A nanobody against a STAS/SEC14 domain-containing protein from Polyangium

A methionine sat in the middle of the site, its flexible, greasy side chain exposed on a helix among other nonpolar residues, with arginines and a glutamate nearby. It belonged to the target, a STAS/SEC14 domain-containing protein from Polyangium, and the binder was a nanobody of 113 residues. Every structure here, and every judgment that binding rose, fell or held, came from computation rather than measurement.

Target sequence: MAGPTPGQRRQFGEQVAWTEAPNLFGMRLSGKVDGPSLGELVAYQVSFSAGKDHIFVLCDLSAVTGATIEARRVLQETRHTTAITHVCFGAKFTTRIFAEMVVRAARILGSSQPDMQILFFSTEAEARAYIAHARPPRRARRP

Starting nanobody: QVQLQESGGGLVQPGGSLRLSCAASGTIANIEVVGWYRQAPGKERELVASIFNDGTIRYAESVEGRFTISRDNVKNTLYLQMNSLKPEDTAMYYCRDVWGDSWGQGTQVTVSS

Folding the sequences together gives this model.
């Protein structure tokens, strides 16, 4: 029997995060995302990712209406040492553009980070299906 | 603090074309993402086309294939070429820094027979 680990769900304002072993970090962002709530959520993500080569971040963006200037800064200033594949669903076009900016900022500012990917799906079921069959980014020598 | 000013709207028949312009007071290439929004009567503002500072372009599904965003860094101007216009494209159009917090006056596009 597999599923999310109970007791590893946290709420930061309207934002919800959870973990699913071994390497999935889930989040649901809602409303106008503020800096303090997002900062604490991202700190939880960073803690989960520590010591791992790769994680999936499953992002429910269906209820996002915006983000504050401070939330923008949190996203732009966060540093990662783990390869991350963001698997997002439910995003409106504007929200998708915002999420793409985050990935670009991480690549520019971090420069030393492994693969940073972002993918968009219409539904959670499609997003989870992708995760179930995906391979982590490879860092090994090519044939 | 780059200021953006819209122009080029008008009345056009279905199937027609218009080209909107957005003049910038500063260096438009320094804006991380700039784009065109529209607001139809009774609707929320929506982003329909965007261009990143690295030249990457994205379109909303409702306008893809019909609208073309472009940027002229020498003239410091953003454009929206709108082809195959439909009555549903009737709206006030705004150009804007996607991260910005203010709106210009916009330029009205009306598509009717």
């Amino acid at each position: 029997m597999a599923g999310p680990t109970p007791g590893q769900r946290r709420q930061f304002g309207e934002q919800v995060a959870w973990t699913e072993a071994p390497n999935l970090f889930g989040m649901r962002l809602s409303g106008k995302v503020d800096g303090p709530s997002l900062g604490e959520l991202v700190a939880y993500q960073v803690s989960f990712s520590a010591g791992k080569d790769h994680i999936f971040v499953l992002c429910d963006l269906s209820a996002v209406t915006g983000a504050t200037i401070e939330a923008r800064r949190v996203l732009q200033e966060t540093r990662h040492t783990t390869a991350i594949t963001h698997v997002c669903f439910g995003a409106k076009f504007t929200t998708r553009i915002f999420a793409e900016m985050v990935v670009r900022a991480a690549r520019i500012l971090g420069s030393s980070q492994p693969d940073m990917q972002i993918l968009f799906f219409s539904t959670e079921a499609e997003a989870r299906a992708y995760i179930a069959h995906a391979r982590p980014p490879r860092r090994a020598r090519r044939p | 603090q780059v200021q953006l000013q819209e122009s080029g709207g008008g009345l056009v028949q279905p199937g027609g074309s218009l080209r909107l312009s957005c003049a910038a007071s500063g260096t438009i290439a320094n804006i991380e993402v700039v784009g065109w929004y529209r607001q139809a009567p009774g609707k929320e503002r929506e982003l329909v086309a965007s261009i990143f500072n690295d030249g990457t372009i994205r379109y909303a599904e409702s306008v893809e294939g019909r609208f073309t965003i472009s940027r002229d860094n020498v003239k410091n101007t953003l454009y929206l070429q709108m082809n195959s216009l439909k009555p549903e494209d009737t709206a006030m159009y705004y150009c804007r820094d996607v991260w910005g917090d203010s709106w210009g006056q916009g330029t009205q596009v009306t598509v009717s027979s």

Numbering ran sequentially along each chain, with no antibody scheme. In the starting model, the binder's CDR1 residues Glu32 and Val33 and its CDR3 residue Trp99 gathered around that methionine, target Met101. In CDR2, Phe52 lay across target Ile97, Glu100, Met101 and Arg104, while Asp54, Thr56 and Arg58 made polar contacts. Framework Leu47 and Ala60 rested on target Phe93. Each round made substitutions in the incumbent, the best nanobody so far, and was judged against it.

The bottom line on round 1, threonine 56 to histidine with arginine 58 to serine, was poorer predicted binding. Thr56 had hydrogen-bonded to target Arg104, and Arg58 had lain along target Phe93 and Ile97 while forming a salt bridge with Glu100. Serine was presumably too short for either of arginine's jobs, but the variant could not be placed reliably, and neither substitution was isolated. The starting design stayed.

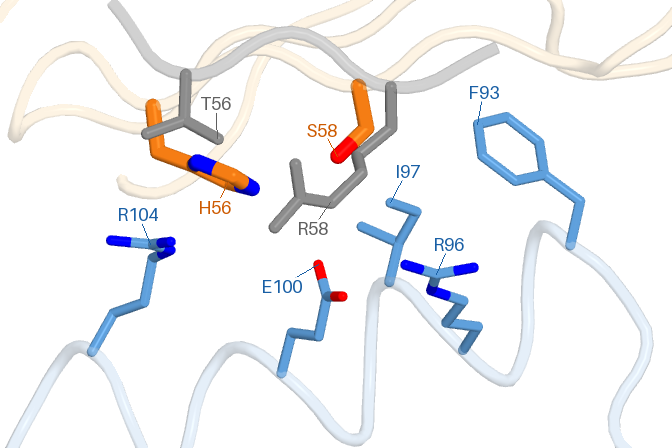
Threonine 56 to histidine and arginine 58 to serine near target Phe93, Glu100 and Arg104, with old side chains gray, new ones orange and target residues blue. Throughout, dashed lines are the polar contacts of just the one model drawn; a bond that most other predictions lack is treated as absent in the text.

Round 2 tried glutamate 32 to isoleucine with tyrosine 59 to asparagine, and binding rose, per the model. Glu32 had touched target Met101 and hydrogen-bonded to Gln76. Ile32 gave up that bond but reached Met101, Ala105 and Ile108, a nonpolar patch plausibly better served by a hydrocarbon than by a charge. Binder Trp99 gained target Gln76 and Ala105 and left Phe98, while position 59 only grazed target Phe93 before and after. Both substitutions were carried forward.

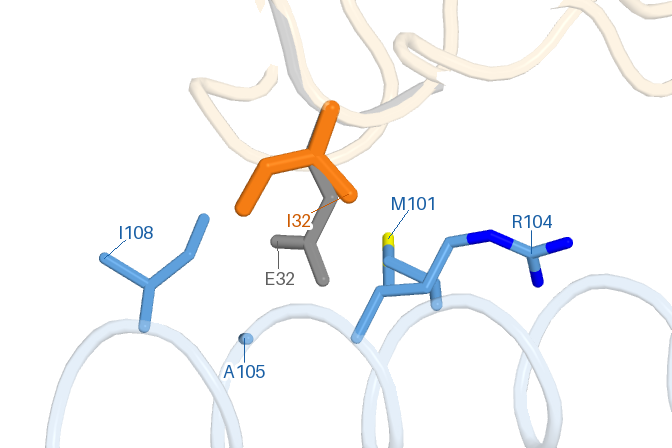
Glutamate 32 to isoleucine near target Met101, Ala105 and Ile108, with the old binder overlaid on the new pose.

In round 3, our calculations indicated that phenylalanine 52 to tyrosine with asparagine 53 to aspartate disfavored complex formation. Tyr52 gained a hydrogen bond to target Glu100 but lost the phenylalanine's contacts with Ile97 and Met101, and binder Ile32 also slipped off Met101. Position 53 remained at the margin, near target Arg104 and Ile108. The new bond may not have repaid the lost nonpolar contact, though the aspartate could have contributed. The incumbent stood.

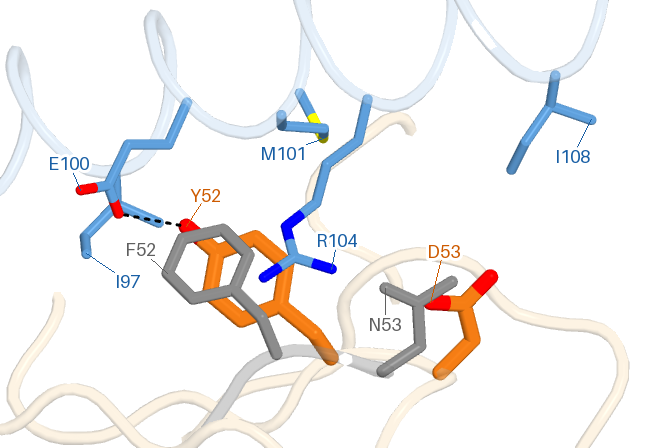
Phenylalanine 52 to tyrosine and asparagine 53 to aspartate near target Ile97, Glu100, Met101 and Arg104.

Per the model, round 4's arginine 58 to tyrosine probably lowered affinity a great deal. Arg58 had stretched over target Phe93, Arg96 and Ile97 and paired with Glu100. Tyrosine removed a possible repulsion from Arg96, but also the salt bridge, and no trustworthy pose emerged. This lone substitution suggested that the spot needed arginine's charge, its flexible reach or both. Arginine was retained.

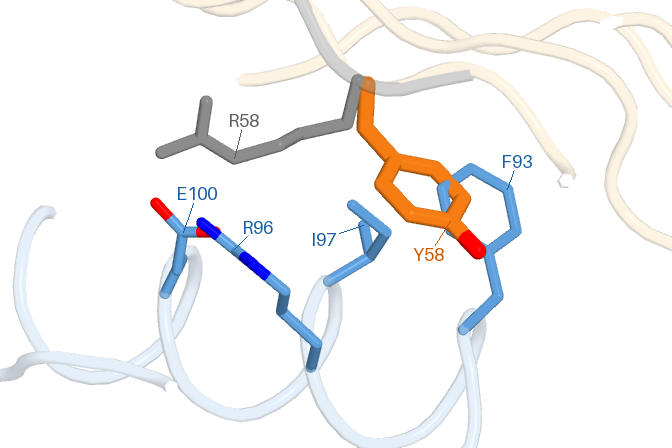
Arginine 58 to tyrosine, overlaid on the earlier pose, near target Phe93, Arg96, Ile97 and Glu100.

For round 5, isoleucine 32 to tyrosine, the bottom line was weaker predicted binding. The ring met the same target residues, Met101, Ala105 and Ile108. Elsewhere, binder Thr56 lost its hydrogen bond to target Arg104, and binder Trp99 traded target Ala105 for Phe98 and a backbone hydrogen bond with Arg72. The bulkier residue may have nudged the interface, but these contacts gave no clear explanation. Isoleucine stayed.

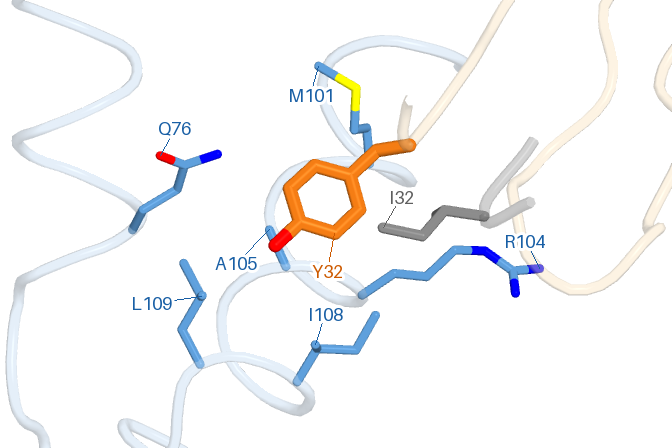
Isoleucine 32 to tyrosine near target Met101, Ala105 and Ile108.

Round 6 tried asparagine 53 to tyrosine with aspartate 54 to asparagine, and modelled binding dropped sharply. Asn53 had scarcely met the target, but Asp54 had formed a salt bridge with target Arg104. A neutral amide could not supply that charge, and a ring next door might have crowded the loop. With no dependable structure to separate these explanations, the pair was dropped.

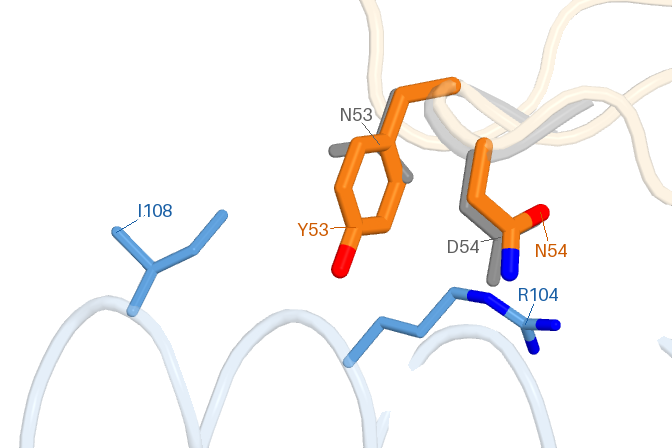
Asparagine 53 to tyrosine and aspartate 54 to asparagine, overlaid on the earlier pose, near target Arg104 and Ile108.

Our calculations for round 7 indicated that isoleucine 57 to threonine with asparagine 59 to glutamate favored complex formation. Position 57 made no consistent contact with the target in either form, and position 59 still only brushed target Phe93. Both flanked binder Arg58, but the contacts did not explain the gain. The two entered the incumbent together.

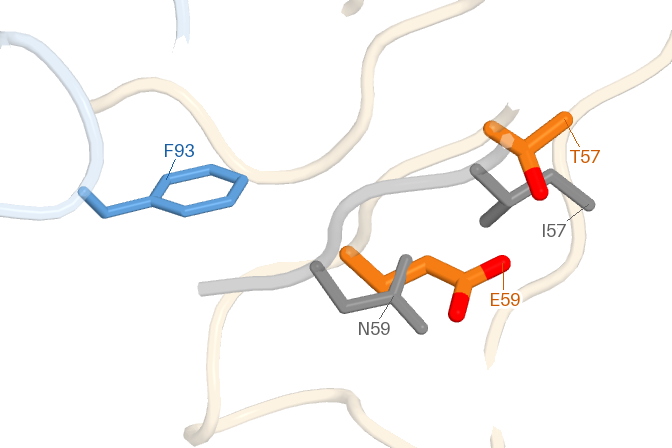
Isoleucine 57 to threonine and asparagine 59 to glutamate near target Phe93.

In round 8, the model suggested that phenylalanine 52 to tyrosine with aspartate 54 to tyrosine probably cut affinity steeply. Phe52 had covered the middle of the site, and Asp54 had both leaned on target Arg104 and paired with its charge. The variant found no convincing placement. Since round 3 had kept a pose with Tyr52, suspicion fell on the loss of the aspartate, as in round 6. Neither tyrosine was kept.

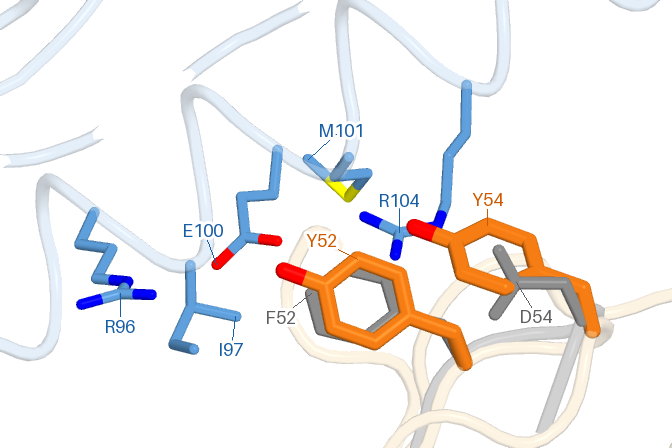
Phenylalanine 52 to tyrosine and aspartate 54 to tyrosine, overlaid on the earlier pose, near target Ile97, Glu100, Met101 and Arg104.

Round 9 combined isoleucine 32 to valine with threonine 56 to arginine, and the bottom line was much poorer predicted binding. Valine offered one carbon fewer to target Met101 and Ala105, while arginine put a positive charge where Thr56 had hydrogen-bonded to target Arg104. Repulsion was a plausible cause, but the pose was too uncertain to show it. The incumbent held.

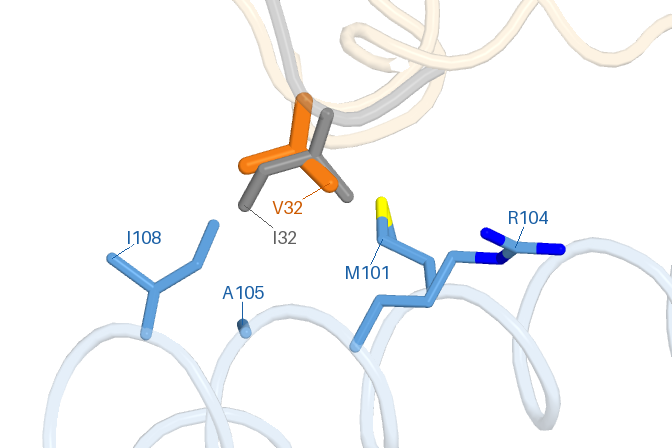
Isoleucine 32 to valine near target Met101, Arg104, Ala105 and Ile108.

Round 10 tried valine 33 to isoleucine with asparagine 53 to phenylalanine, and binding fell heavily, per the model. Val33 had sat against target Met101, with Asn53 at the edge near target Arg104 and Ile108. Both replacements added bulk, and no reliable complex resulted. Crowding was possible at either place, and this was the second aromatic at 53 to accompany a large loss. Both were discarded.

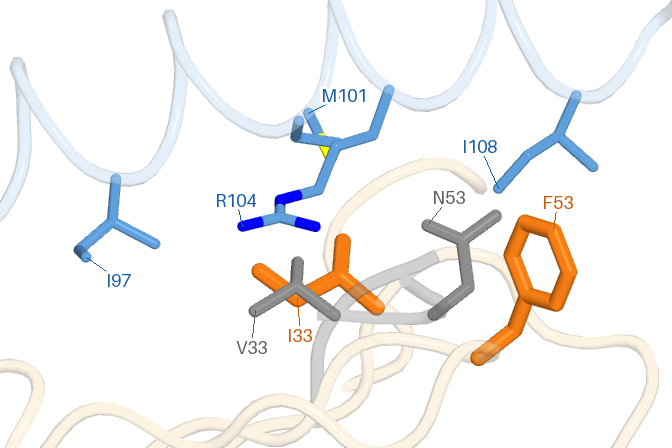
Valine 33 to isoleucine and asparagine 53 to phenylalanine near target Met101, Arg104 and Ile108.

In round 11, our calculations indicated that serine 50 to glycine with arginine 58 to lysine strongly disfavored complex formation. Ser50 had only skimmed target Ile97. Lysine kept the charge that Arg58 had offered target Glu100, but lacked its flat, multiply hydrogen-bonding guanidinium group. Charge alone may have been insufficient, or glycine may have loosened the strand; the model settled on no firm pose. The incumbent was unchanged.

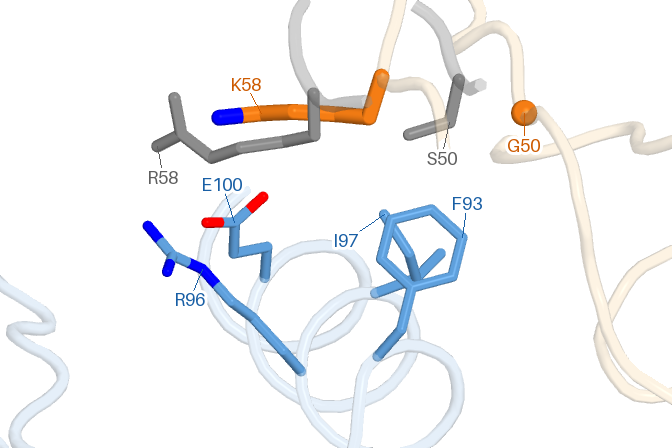
Serine 50 to glycine and arginine 58 to lysine near target Phe93, Ile97 and Glu100.

Per the model, round 12's phenylalanine 52 to aspartate with arginine 58 to threonine probably weakened affinity severely. Both original side chains had covered target Ile97 and reached Glu100. The short replacements would likely leave that surface bare, and would remove Glu100's positive partner while bringing a negative charge close. The variant could not be positioned with confidence and was set aside.

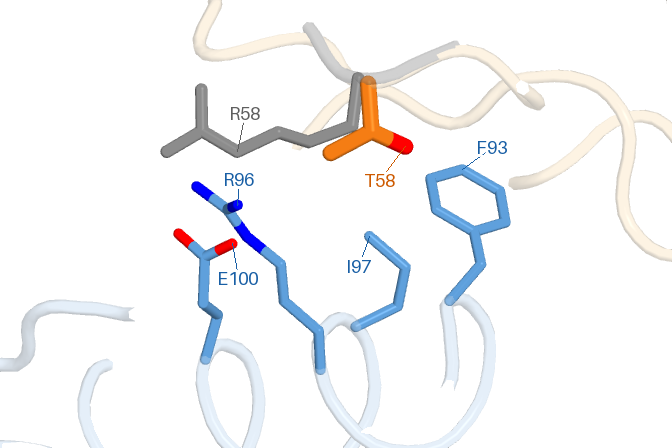
Arginine 58 to threonine, overlaid on the earlier pose, near target Phe93, Arg96, Ile97 and Glu100.

The bottom line on round 13, isoleucine 32 to glutamate with threonine 56 to valine, was reduced predicted binding. Glu32 kept target Met101 but lost Ala105, which binder Trp99 also left as it picked up target Phe98. Val56 rested against target Arg104 without threonine's hydrogen bond. Either change could have mattered, although the result fitted round 2's hint that position 32 preferred isoleucine to a charge. Neither went forward.

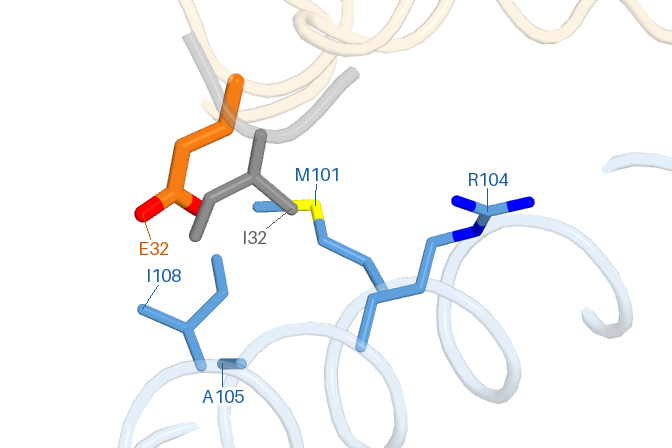
Isoleucine 32 to glutamate near target Met101, Ala105 and Ile108.

Round 14 tried tryptophan 99 to glutamate, and modelled binding rose. The CDR3 tryptophan had spread over target Arg72, Gln76, Met101, Val102 and Ala105. Glutamate kept Met101 and formed a salt bridge with Arg72. Meanwhile, binder Ile32 gained target Arg104 and Ile108, binder Ser50 settled onto target Ile97, and binder Val98 left Met101. A well-placed charge, perhaps helped by closer seating of its neighbors, apparently outweighed a broad aromatic contact. Glu99 joined the incumbent.

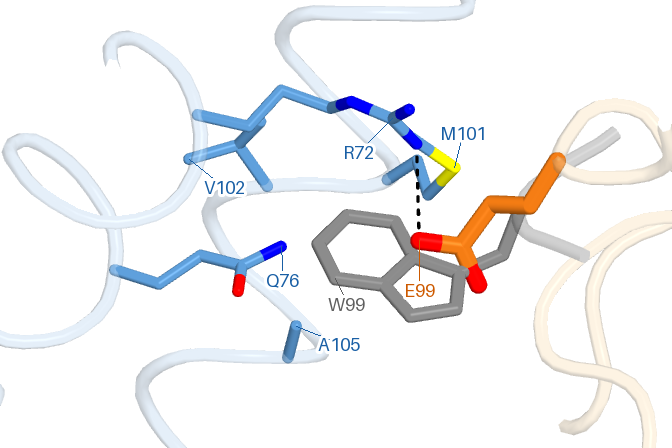
Tryptophan 99 to glutamate near target Arg72, Gln76, Met101, Val102 and Ala105.

Our calculations for round 15 indicated that threonine 56 to valine was roughly neutral toward complex formation. Valine, similar in shape but without a hydroxyl, lost the hydrogen bond and made only glancing contact with target Arg104. Binder Asp54 drew closer against that arginine. The bond thus seemed dispensable, which pointed to Glu32 as the likelier cause of the loss in round 13. Threonine remained.

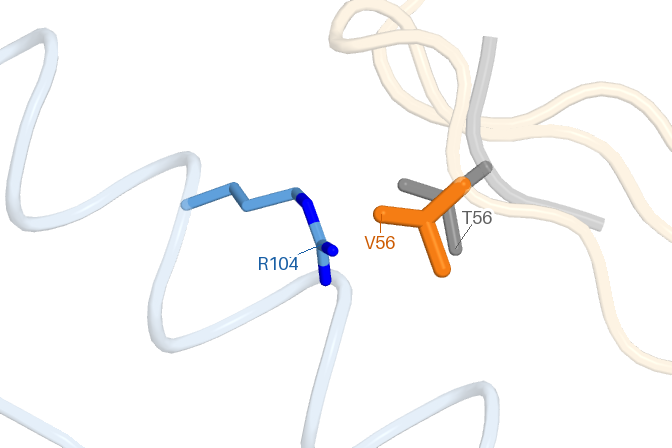
Threonine 56 to valine beside target Arg104.

In round 16, the model indicated that isoleucine 32 to glutamate with glutamate 99 to tryptophan probably lowered affinity greatly. Both restored starting residues. Position 32 lost target Arg104, Ala105 and Ile108, keeping only Met101, and Trp99 lay against target Arg72, Phe98 and Met101 with no salt bridge. Giving up nonpolar coverage and a charge pair together plausibly explained the size of the loss. The incumbent stood.

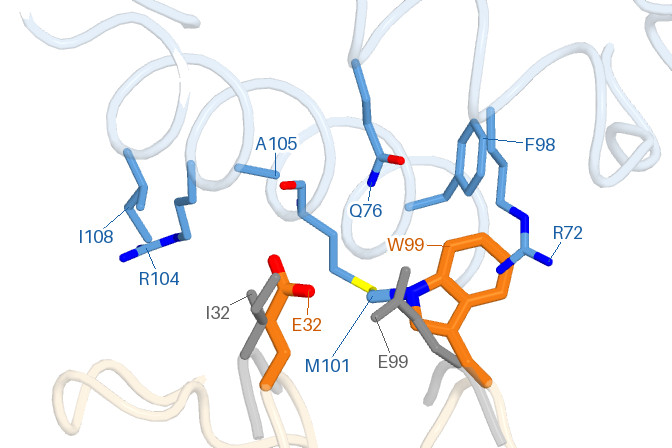
Isoleucine 32 to glutamate and glutamate 99 to tryptophan near target Arg72, Met101, Ala105 and Ile108.

For round 17, phenylalanine 52 to serine with threonine 56 to aspartate, the bottom line was far poorer predicted binding. Aspartate might have paired with target Arg104, which Thr56 had hydrogen-bonded to, but serine could hardly replace a ring spanning target Ile97, Glu100, Met101 and Arg104. The missing ring was the likelier cause, though no credible pose was available to confirm it. The pair was rejected.

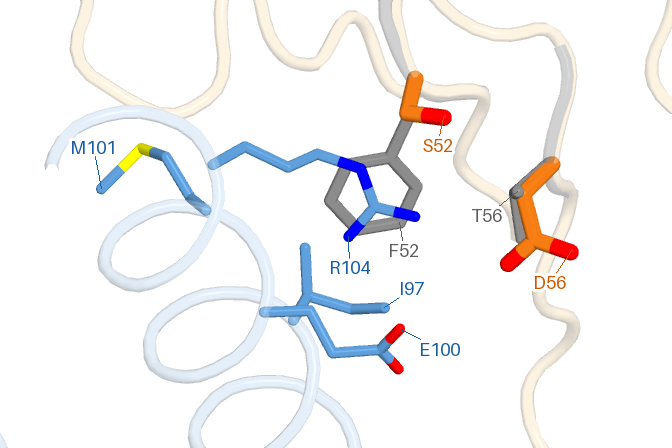
Phenylalanine 52 to serine and threonine 56 to aspartate, overlaid on the earlier pose, near target Ile97, Glu100, Met101 and Arg104.

The best design overall was the incumbent from round 14, differing from the start by Ile32, Thr57, Glu59 and Glu99. It was predicted to bind far better than the starting nanobody, with moderate confidence in its interface.

Final nanobody: QVQLQESGGGLVQPGGSLRLSCAASGTIANIIVVGWYRQAPGKERELVASIFNDGTTREAESVEGRFTISRDNVKNTLYLQMNSLKPEDTAMYYCRDVEGDSWGQGTQVTVSS

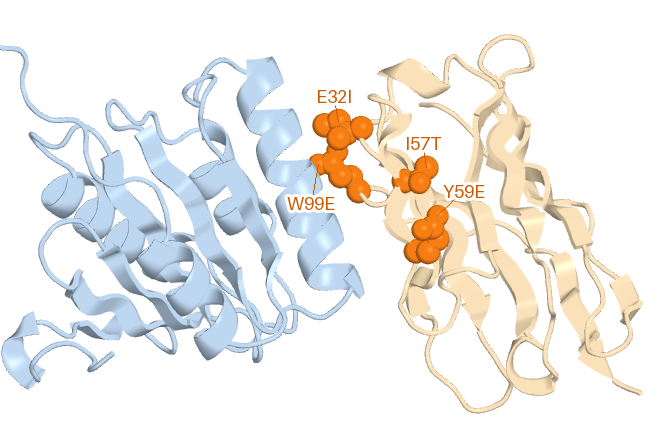
The whole final complex, with the target pale blue, the binder pale orange and side chains that differ from the start as orange spheres.

The predictions favored a nonpolar center ringed by matched charges. In the center, they preferred isoleucine at binder position 32, against target Met101, Ala105 and Ile108, and phenylalanine at 52, across target Ile97 and Met101. Binder Val33 and the untested framework residues Leu47 and Ala60 completed the nonpolar cover. Around it, they favored binder Glu99 for target Arg72, binder Asp54 for target Arg104, and binder Arg58 for target Glu100 and the surface by Phe93. Position 56 accepted threonine or valine, and Thr57 with Glu59 helped for reasons the contacts did not reveal.

The predictions argued against tyrosine or glutamate at 32, tryptophan at 99 and replacement of Arg58. They also disfavored every variant that changed Phe52, removed the charge at 54 or put a ring at 53, although those warnings rested on paired substitutions.